The starting design is a helical minibinder of 94 residues that lays its second helix against an XRE family transcriptional regulator from Campylobacterales. All structures and binding effects described here are inferred by computation, not observed in experiments.

Target sequence: MHILNDLTPAELENFYRDIGKNVKNARKEKKISQMQLALAIGHNSVGHIAKAELYKYEKHFSLEQLFKISRILDISLHDLIPE

Starting binder sequence: MTIEEILEELLEKGEINEDGFTILLVLADYLEDSGELNEEAEKIILEFAHKITKAANAGIPMADIVDALEREYKKDDLAHRYARLAKLLWKKYN

Structure prediction before any mutation:
Amino acid sequence: MHILNDLTPAELENFYRDIGKNVKNARKEKKISQMQLALAIGHNSVGHIAKAELYKYEKHFSLEQLFKISRILDISLHDLIPE
Amino acid sequence: MTIEEILEELLEKGEINEDGFTILLVLADYLEDSGELNEEAEKIILEFAHKITKAANAGIPMADIVDALEREYKKDDLAHRYARLAKLLWKKYN
């Protein structure tokens, strides 16, 4: 068991940035645009997806969004979350 | 450098605002997935980046900027099609 004293802002940002990169790569591999992904999710703005893929303005994908994306892209949720 | 990397550099330098960055990033992604993102398309996107930022710095609302951008080009120009897409993306984003 490790005691988490502090999670630095940079570590959390890198975690979200890596998730965003994984979403972008998976989406591109399936040849799905950000607009198509937004429409498939149903309630997300395409602007949020674009920013979350790059972690701009502290935008990131929630766990619920990642679950939906994994189903839409027909991939494992584990393919989106870094080790 | 990719168009995404160029847009990110413009954002870091303060040479494009958030709304312009977001709209043009989504436009570039759409054009890339449709196989239309070439040197001409990238040049048009960068031209839009400068025009949007200049108008925004002058206090013009984004809705008016995307309308004016669409009106600037002849209907058969490639840039007109891209300006229409940018306007539609602004409506979807907003």

Along helix 2, binder F21, T22, L25 and V26 rest on the target's V46, G47, A50, L54 and K56. Salt bridges flank this patch: binder E18 pairs with target K51, D29 with target R27 and K28, and E32 with target K28. From helix 1, binder E4 and E8 reach target K24 and K56. Near the binder's C terminus, K92 lies against target M35, while Y93 touches target G47 and hydrogen-bonds to target K51.

Each variant is built from the best design so far, the incumbent, and compared with it. All changes are in the binder.

What does V to F at position 26 do? The variant scores below the incumbent. V26, in helix 2, sits against target V46, and with phenylalanine the binder cannot be placed reliably. The ring may be too large for the space that valine fills.

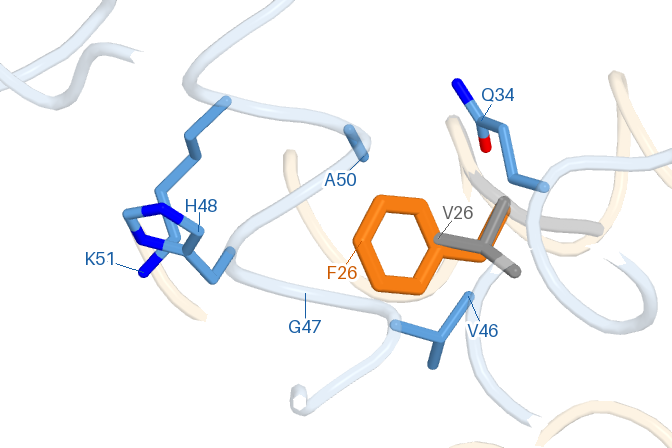
V to F at position 26, overlaid on the earlier design's pose, with the old side chain gray, the new one orange, and target Q34, V46, G47 and A50 blue. Each close-up shows one of several predicted models, with close polar atoms joined by dashes; some don't hold up in repeat predictions, and the text doesn't count them.

How does D to G at position 29 fare? It is predicted to be severely damaging. Besides bridging to target R27 and K28, D29 touches target Q34 and hydrogen-bonds to its backbone. The variant has no dependable modelled complex, but glycine lacks a side chain to do any of this and may also loosen helix 2.

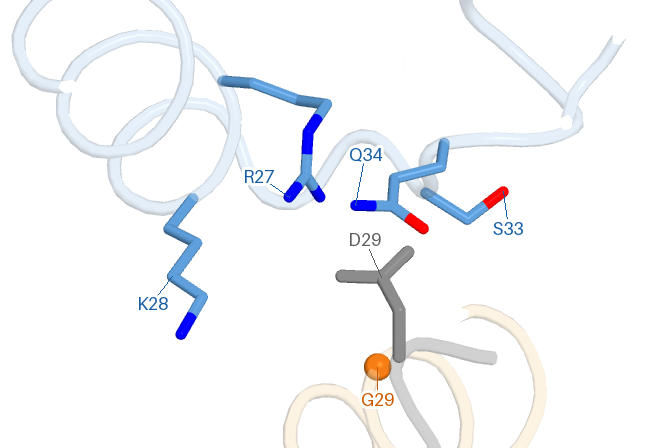
D to G at position 29, with target R27, K28, S33 and Q34.

What if E to K at position 18, V to I at position 26 and K to H at position 92 come together? The set is predicted to be tolerated, scoring about level, and the incumbent stays. K18 loses the salt bridge to target K51, while I26 reaches target A50 as well as V46. H92 and Y93 gain backbone hydrogen bonds to target V46 and G47, and helix 1 loses some packing. Gains and losses may be cancelling.

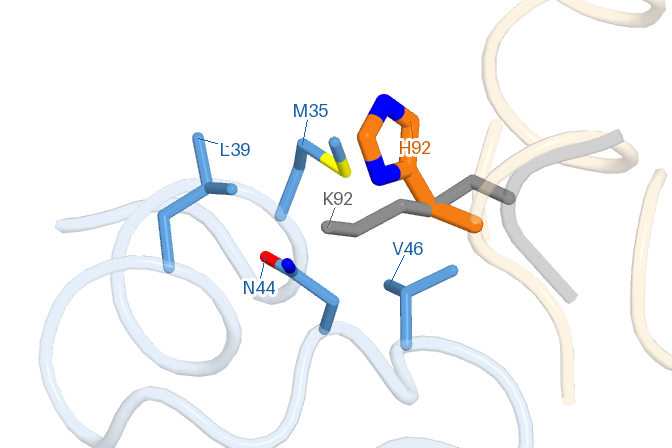
K to H at position 92, with target M35, L39, N44 and V46.

Where does F to E at position 21 rank? It is inferior by the score. The ring of F21, in helix 2, lies against target K56. Glutamate could in principle pair with that lysine, yet no convincing bound arrangement emerges, which suggests that packing matters more here than an opposite charge.

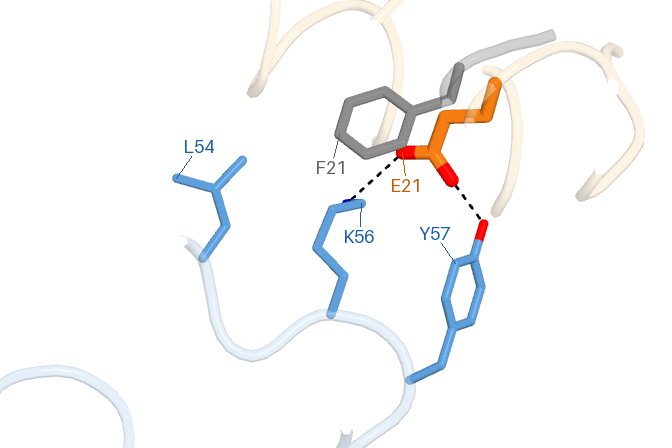
F to E at position 21, with target L54, K56 and Y57.

What follows from E to K at position 18, H to F at position 50 and K to H at position 92? This variant is predicted to bind more weakly, and its placement is uncertain. Lysine replaces the acid that pairs with target K51, while binder H50, in helix 3, has no regular contact with the target to lose. Charge repulsion or an effect on the binder's fold could contribute, but the changes cannot be separated.

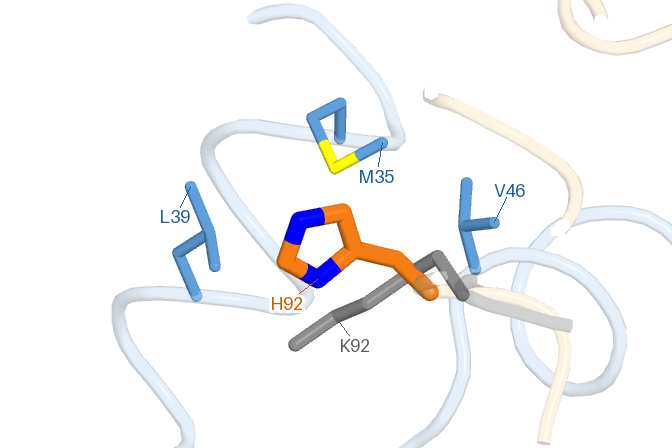
K to H at position 92, with target M35, L39 and V46.

What is the effect of D to V at position 33? It is expected to enhance affinity greatly, and the variant becomes the incumbent. D33, in helix 2, touches only target S33, whereas valine lies along the target loop at K31, I32 and S33. A compact nonpolar side chain probably fits this surface better and is easier to bury than a charge. Elsewhere, binder E18 adds packing against target K51, and binder D29 gives up its salt bridge to target K28.

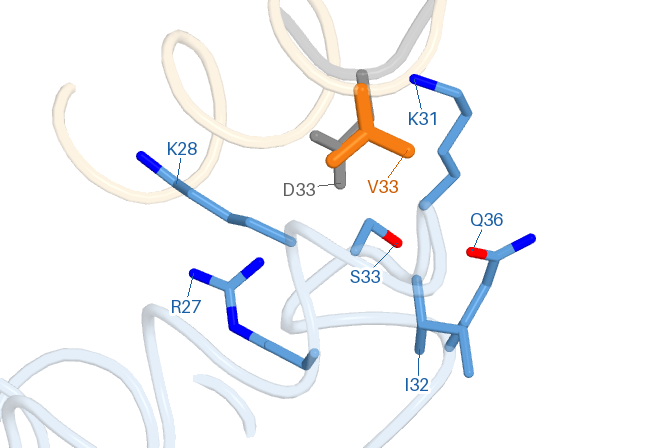
D to V at position 33, with target K28, K31, I32 and S33.

How do E to I at position 4, F to S at position 21 and Y to H at position 93 combine? They score below the incumbent. I4 cannot keep the salt bridge to target K24, S21 loses contact with target K56, and H93 only grazes the target where tyrosine rests on its M35, S45 and V46. Binder E8 switches from target K56 to K24. With every changed site losing contact, none can be singled out.

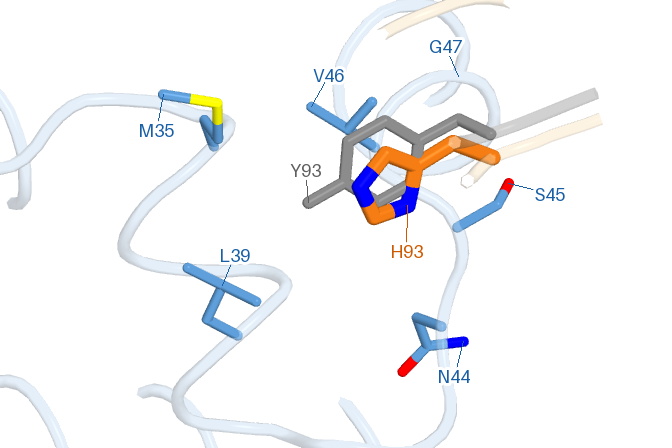
Y to H at position 93, with target M35, S45, V46 and G47.

What happens with E to D at position 18? Predicted binding is about unchanged, so E18 stays. The shorter acid keeps the salt bridge to target K51 and adds a hydrogen bond to target Y57, though it no longer packs against that lysine and binder L11 slips off the tyrosine. Charge seems to count for more than length at this helix 2 site.

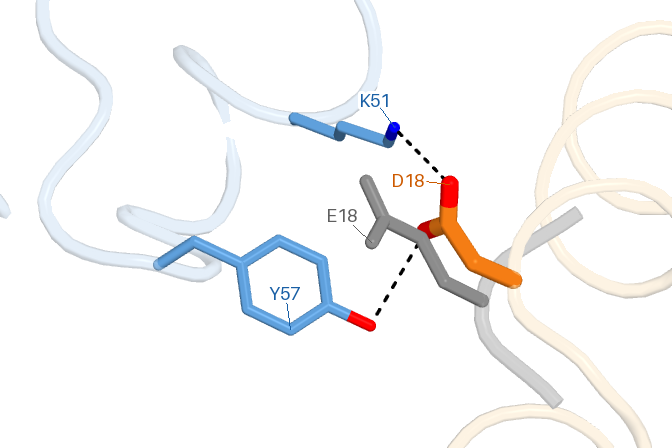
E to D at position 18, with target K51 and Y57.

What comes of L to R at position 89, K to I at position 92 and Y to F at position 93? Together they are expected to reduce affinity. R89 and I92, in helix 5, both settle against target M35, where the incumbent's residues make little or no contact. F93 keeps target V46 but loses target M35 and S45. The contacts shift in both directions and do not clearly explain the drop.

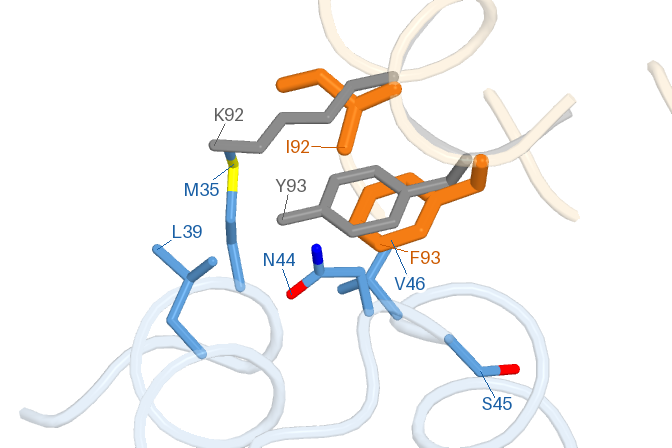
Y to F at position 93 and K to I at position 92, with target M35, S45 and V46.

How does V to H at position 26 compare? It scores far below the incumbent. Valine's contact with target V46 gives way to a complex too uncertain to interpret. Histidine, like phenylalanine, brings a ring to a site that appears to suit branched aliphatic side chains, and its polarity may add to the cost.

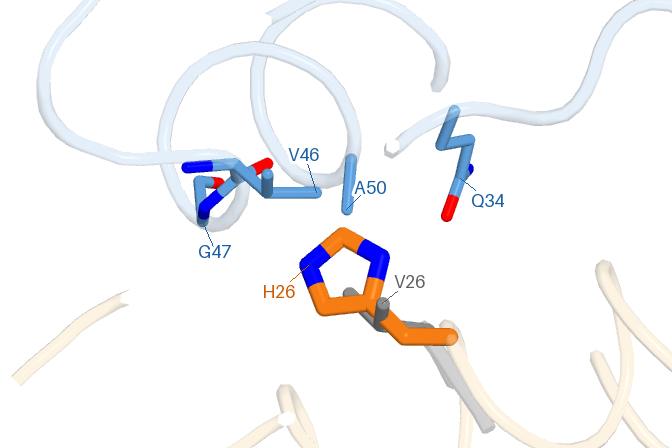
V to H at position 26, with target Q34, V46, G47 and A50.

What about L to R at position 25? It is predicted to be tolerated, without displacing the incumbent. Leucine, in helix 2, touches target A50 and L54. Arginine keeps the latter contact, perhaps through its aliphatic stem, but brings a like charge near target K24. Helix 1 loses some packing, while binder K92 gains a backbone hydrogen bond to target V46 that may compensate.

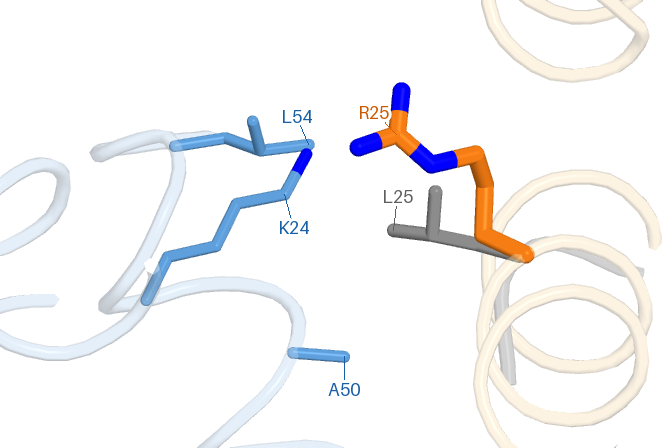
L to R at position 25, with target K24, A50 and L54.

What does K to H at position 92 do alone? The variant is predicted to bind much more tightly and takes over as incumbent. In the previous incumbent, K92 has no lasting contact, whereas histidine rests on target M35 and its backbone hydrogen-bonds to that of target V46. Binder Y93 also gains backbone hydrogen bonds with target S45 and G47. Better seating of the C terminus seems to outweigh the packing lost by binder E4, E8 and L11. The earlier variants containing H92 may mask its benefit with their other changes, such as K18.

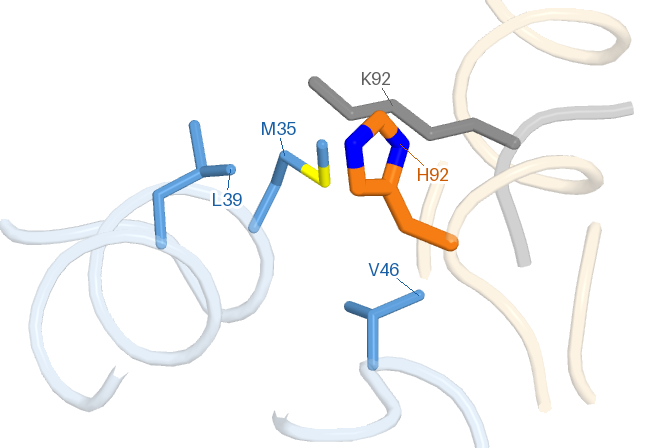
K to H at position 92, with target M35, L39 and V46.

Where do L to A at position 11, F to Y at position 21 and H to N at position 92 lead? The combination is predicted to be advantageous, and all three changes are carried forward. A11, in helix 1, remains at the fringe of the interface. Y21 keeps target K56 and also reaches target Y57, N92 preserves histidine's contacts, and binder E8 regains its packing against target K56. The wider reach of Y21 is a plausible contributor, but no variant isolates it.

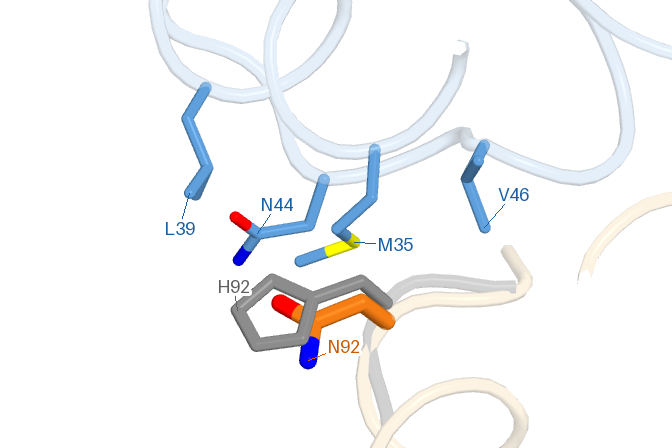
H to N at position 92, with target M35, L39, N44 and V46.

What results from E to Y at position 4, D to N at position 29 and V to W at position 33? This variant is far inferior by the score and has no trustworthy placement. It removes the charges that pair with target K24 and R27, and puts a bulky ring where valine fits the target's K31 to S33 loop. Any of these could be responsible.

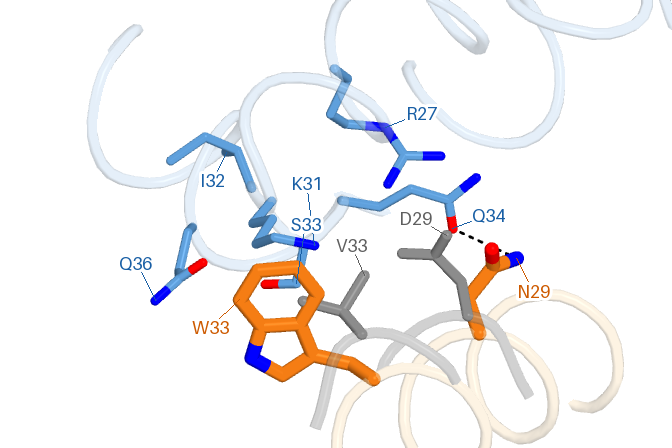
V to W at position 33 and D to N at position 29, with target R27, K31, I32, S33 and Q34.

And N to H at position 92? Restoring histidine scores about level with the incumbent, which keeps N92. Both residues touch target M35 and form the backbone hydrogen bond to target V46. This suggests that the gain accompanying asparagine owes more to A11, Y21 or both.

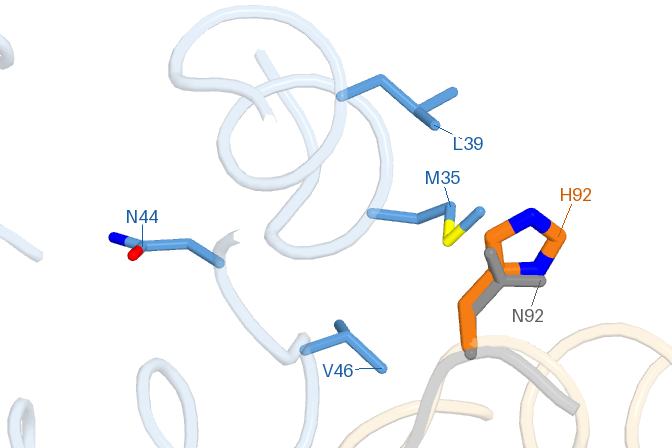
N to H at position 92, with target M35, L39, N44 and V46.

How does the binder respond to E to V at position 8, D to L at position 29 and Y to R at position 93? It is predicted to bind far more weakly, with no reliable pose. The changes remove the acids paired with target K56 and R27, and put a positive charge in place of the tyrosine that hydrogen-bonds to target K51. Losing D29 again coincides with a large drop, though the other changes may share the blame.

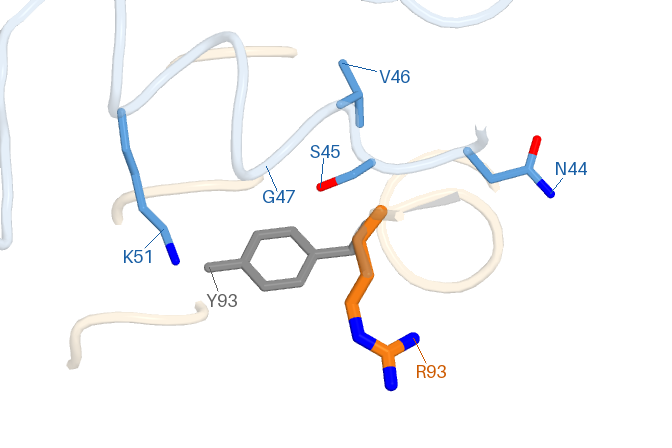
Y to R at position 93, overlaid on the earlier design's pose, with target S45, V46, G47 and K51.

What does N to E at position 92 bring? It is predicted to be damaging. Glutamate merely brushes target V46, losing the backbone hydrogen bond there and the contact with target M35. Binder Y93 also loses its backbone bond to target G47. New packing of binder L25 against target A50 and L54 apparently cannot make up for the loosened C terminus.

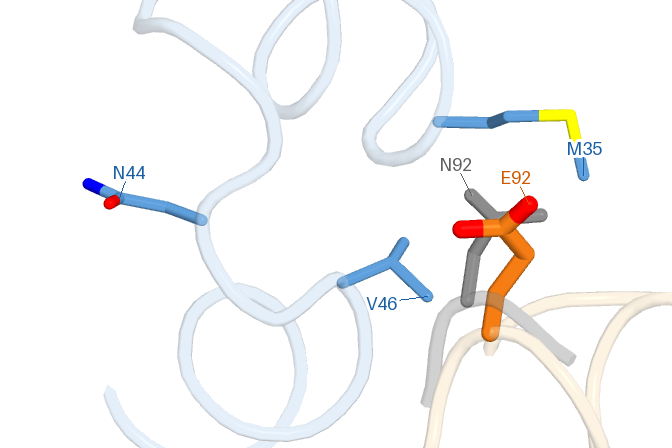
N to E at position 92, with target M35, N44 and V46.

How does L to S at position 89 turn out? Little difference in affinity is expected, and L89 is retained. Serine makes only glancing contact where leucine leans on target M35, while binder N92 picks up target N44. The leucine's contact seems dispensable.

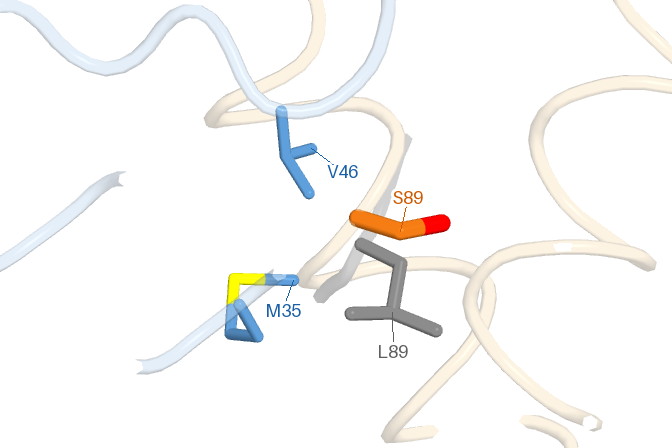
L to S at position 89, with target M35 and V46.

What is the outcome of E to L at position 18? It is expected to reduce affinity sharply. Leucine still touches target Y57 but loses both the packing and the salt bridge with target K51. Binder E8, Y21 and T22 also lose packing against target K56, Y57 and G47, respectively. Since aspartate is tolerated here, the negative charge probably helps hold this end of helix 2 in place.

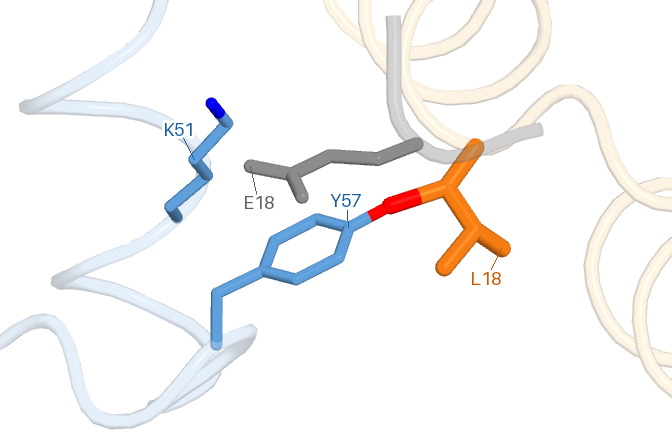
E to L at position 18, with target K51 and Y57.

The best design overall carries L to A at position 11, F to Y at position 21, D to V at position 33 and K to N at position 92. It scores far above the start, and its interface is predicted with confidence.

Its sequence is: MTIEEILEELAEKGEINEDGYTILLVLADYLEVSGELNEEAEKIILEFAHKITKAANAGIPMADIVDALEREYKKDDLAHRYARLAKLLWKNYN

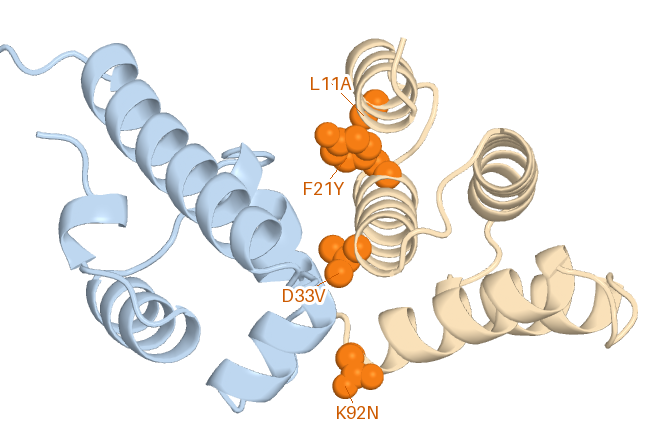
The whole final complex, with the target pale blue, the binder pale orange and the side chains that differ from the start as orange spheres.

Against this target, the predictions favor a binder whose second helix carries acids on either side of a snug packing surface. Binder position 18 wants glutamate or aspartate for target K51. Position 29 does best as aspartate, meeting target R27 and the backbone of target Q34, and every variant replacing it scores far lower. Binder E4, E8 and E32 add salt bridges to target K24, K56 and K28, although none is tested alone.

For packing, the predictions favor valine at position 33 along the target's K31 to S33 loop, valine or possibly isoleucine at position 26 against target V46, and an aromatic ring at position 21 against target K56. At the C terminus they favor histidine or asparagine at position 92, resting on target M35, with the backbones of that residue and Y93 bonded to target V46 and G47. Tyrosine is the safest choice at position 93, though its replacements appear only alongside other changes.

Positions 25 and 89 look more forgiving, accepting arginine and serine, respectively. The choices to avoid, by these predictions, are a ring at position 26, glutamate at position 21 or 92, and loss of the acid at position 18 or 29.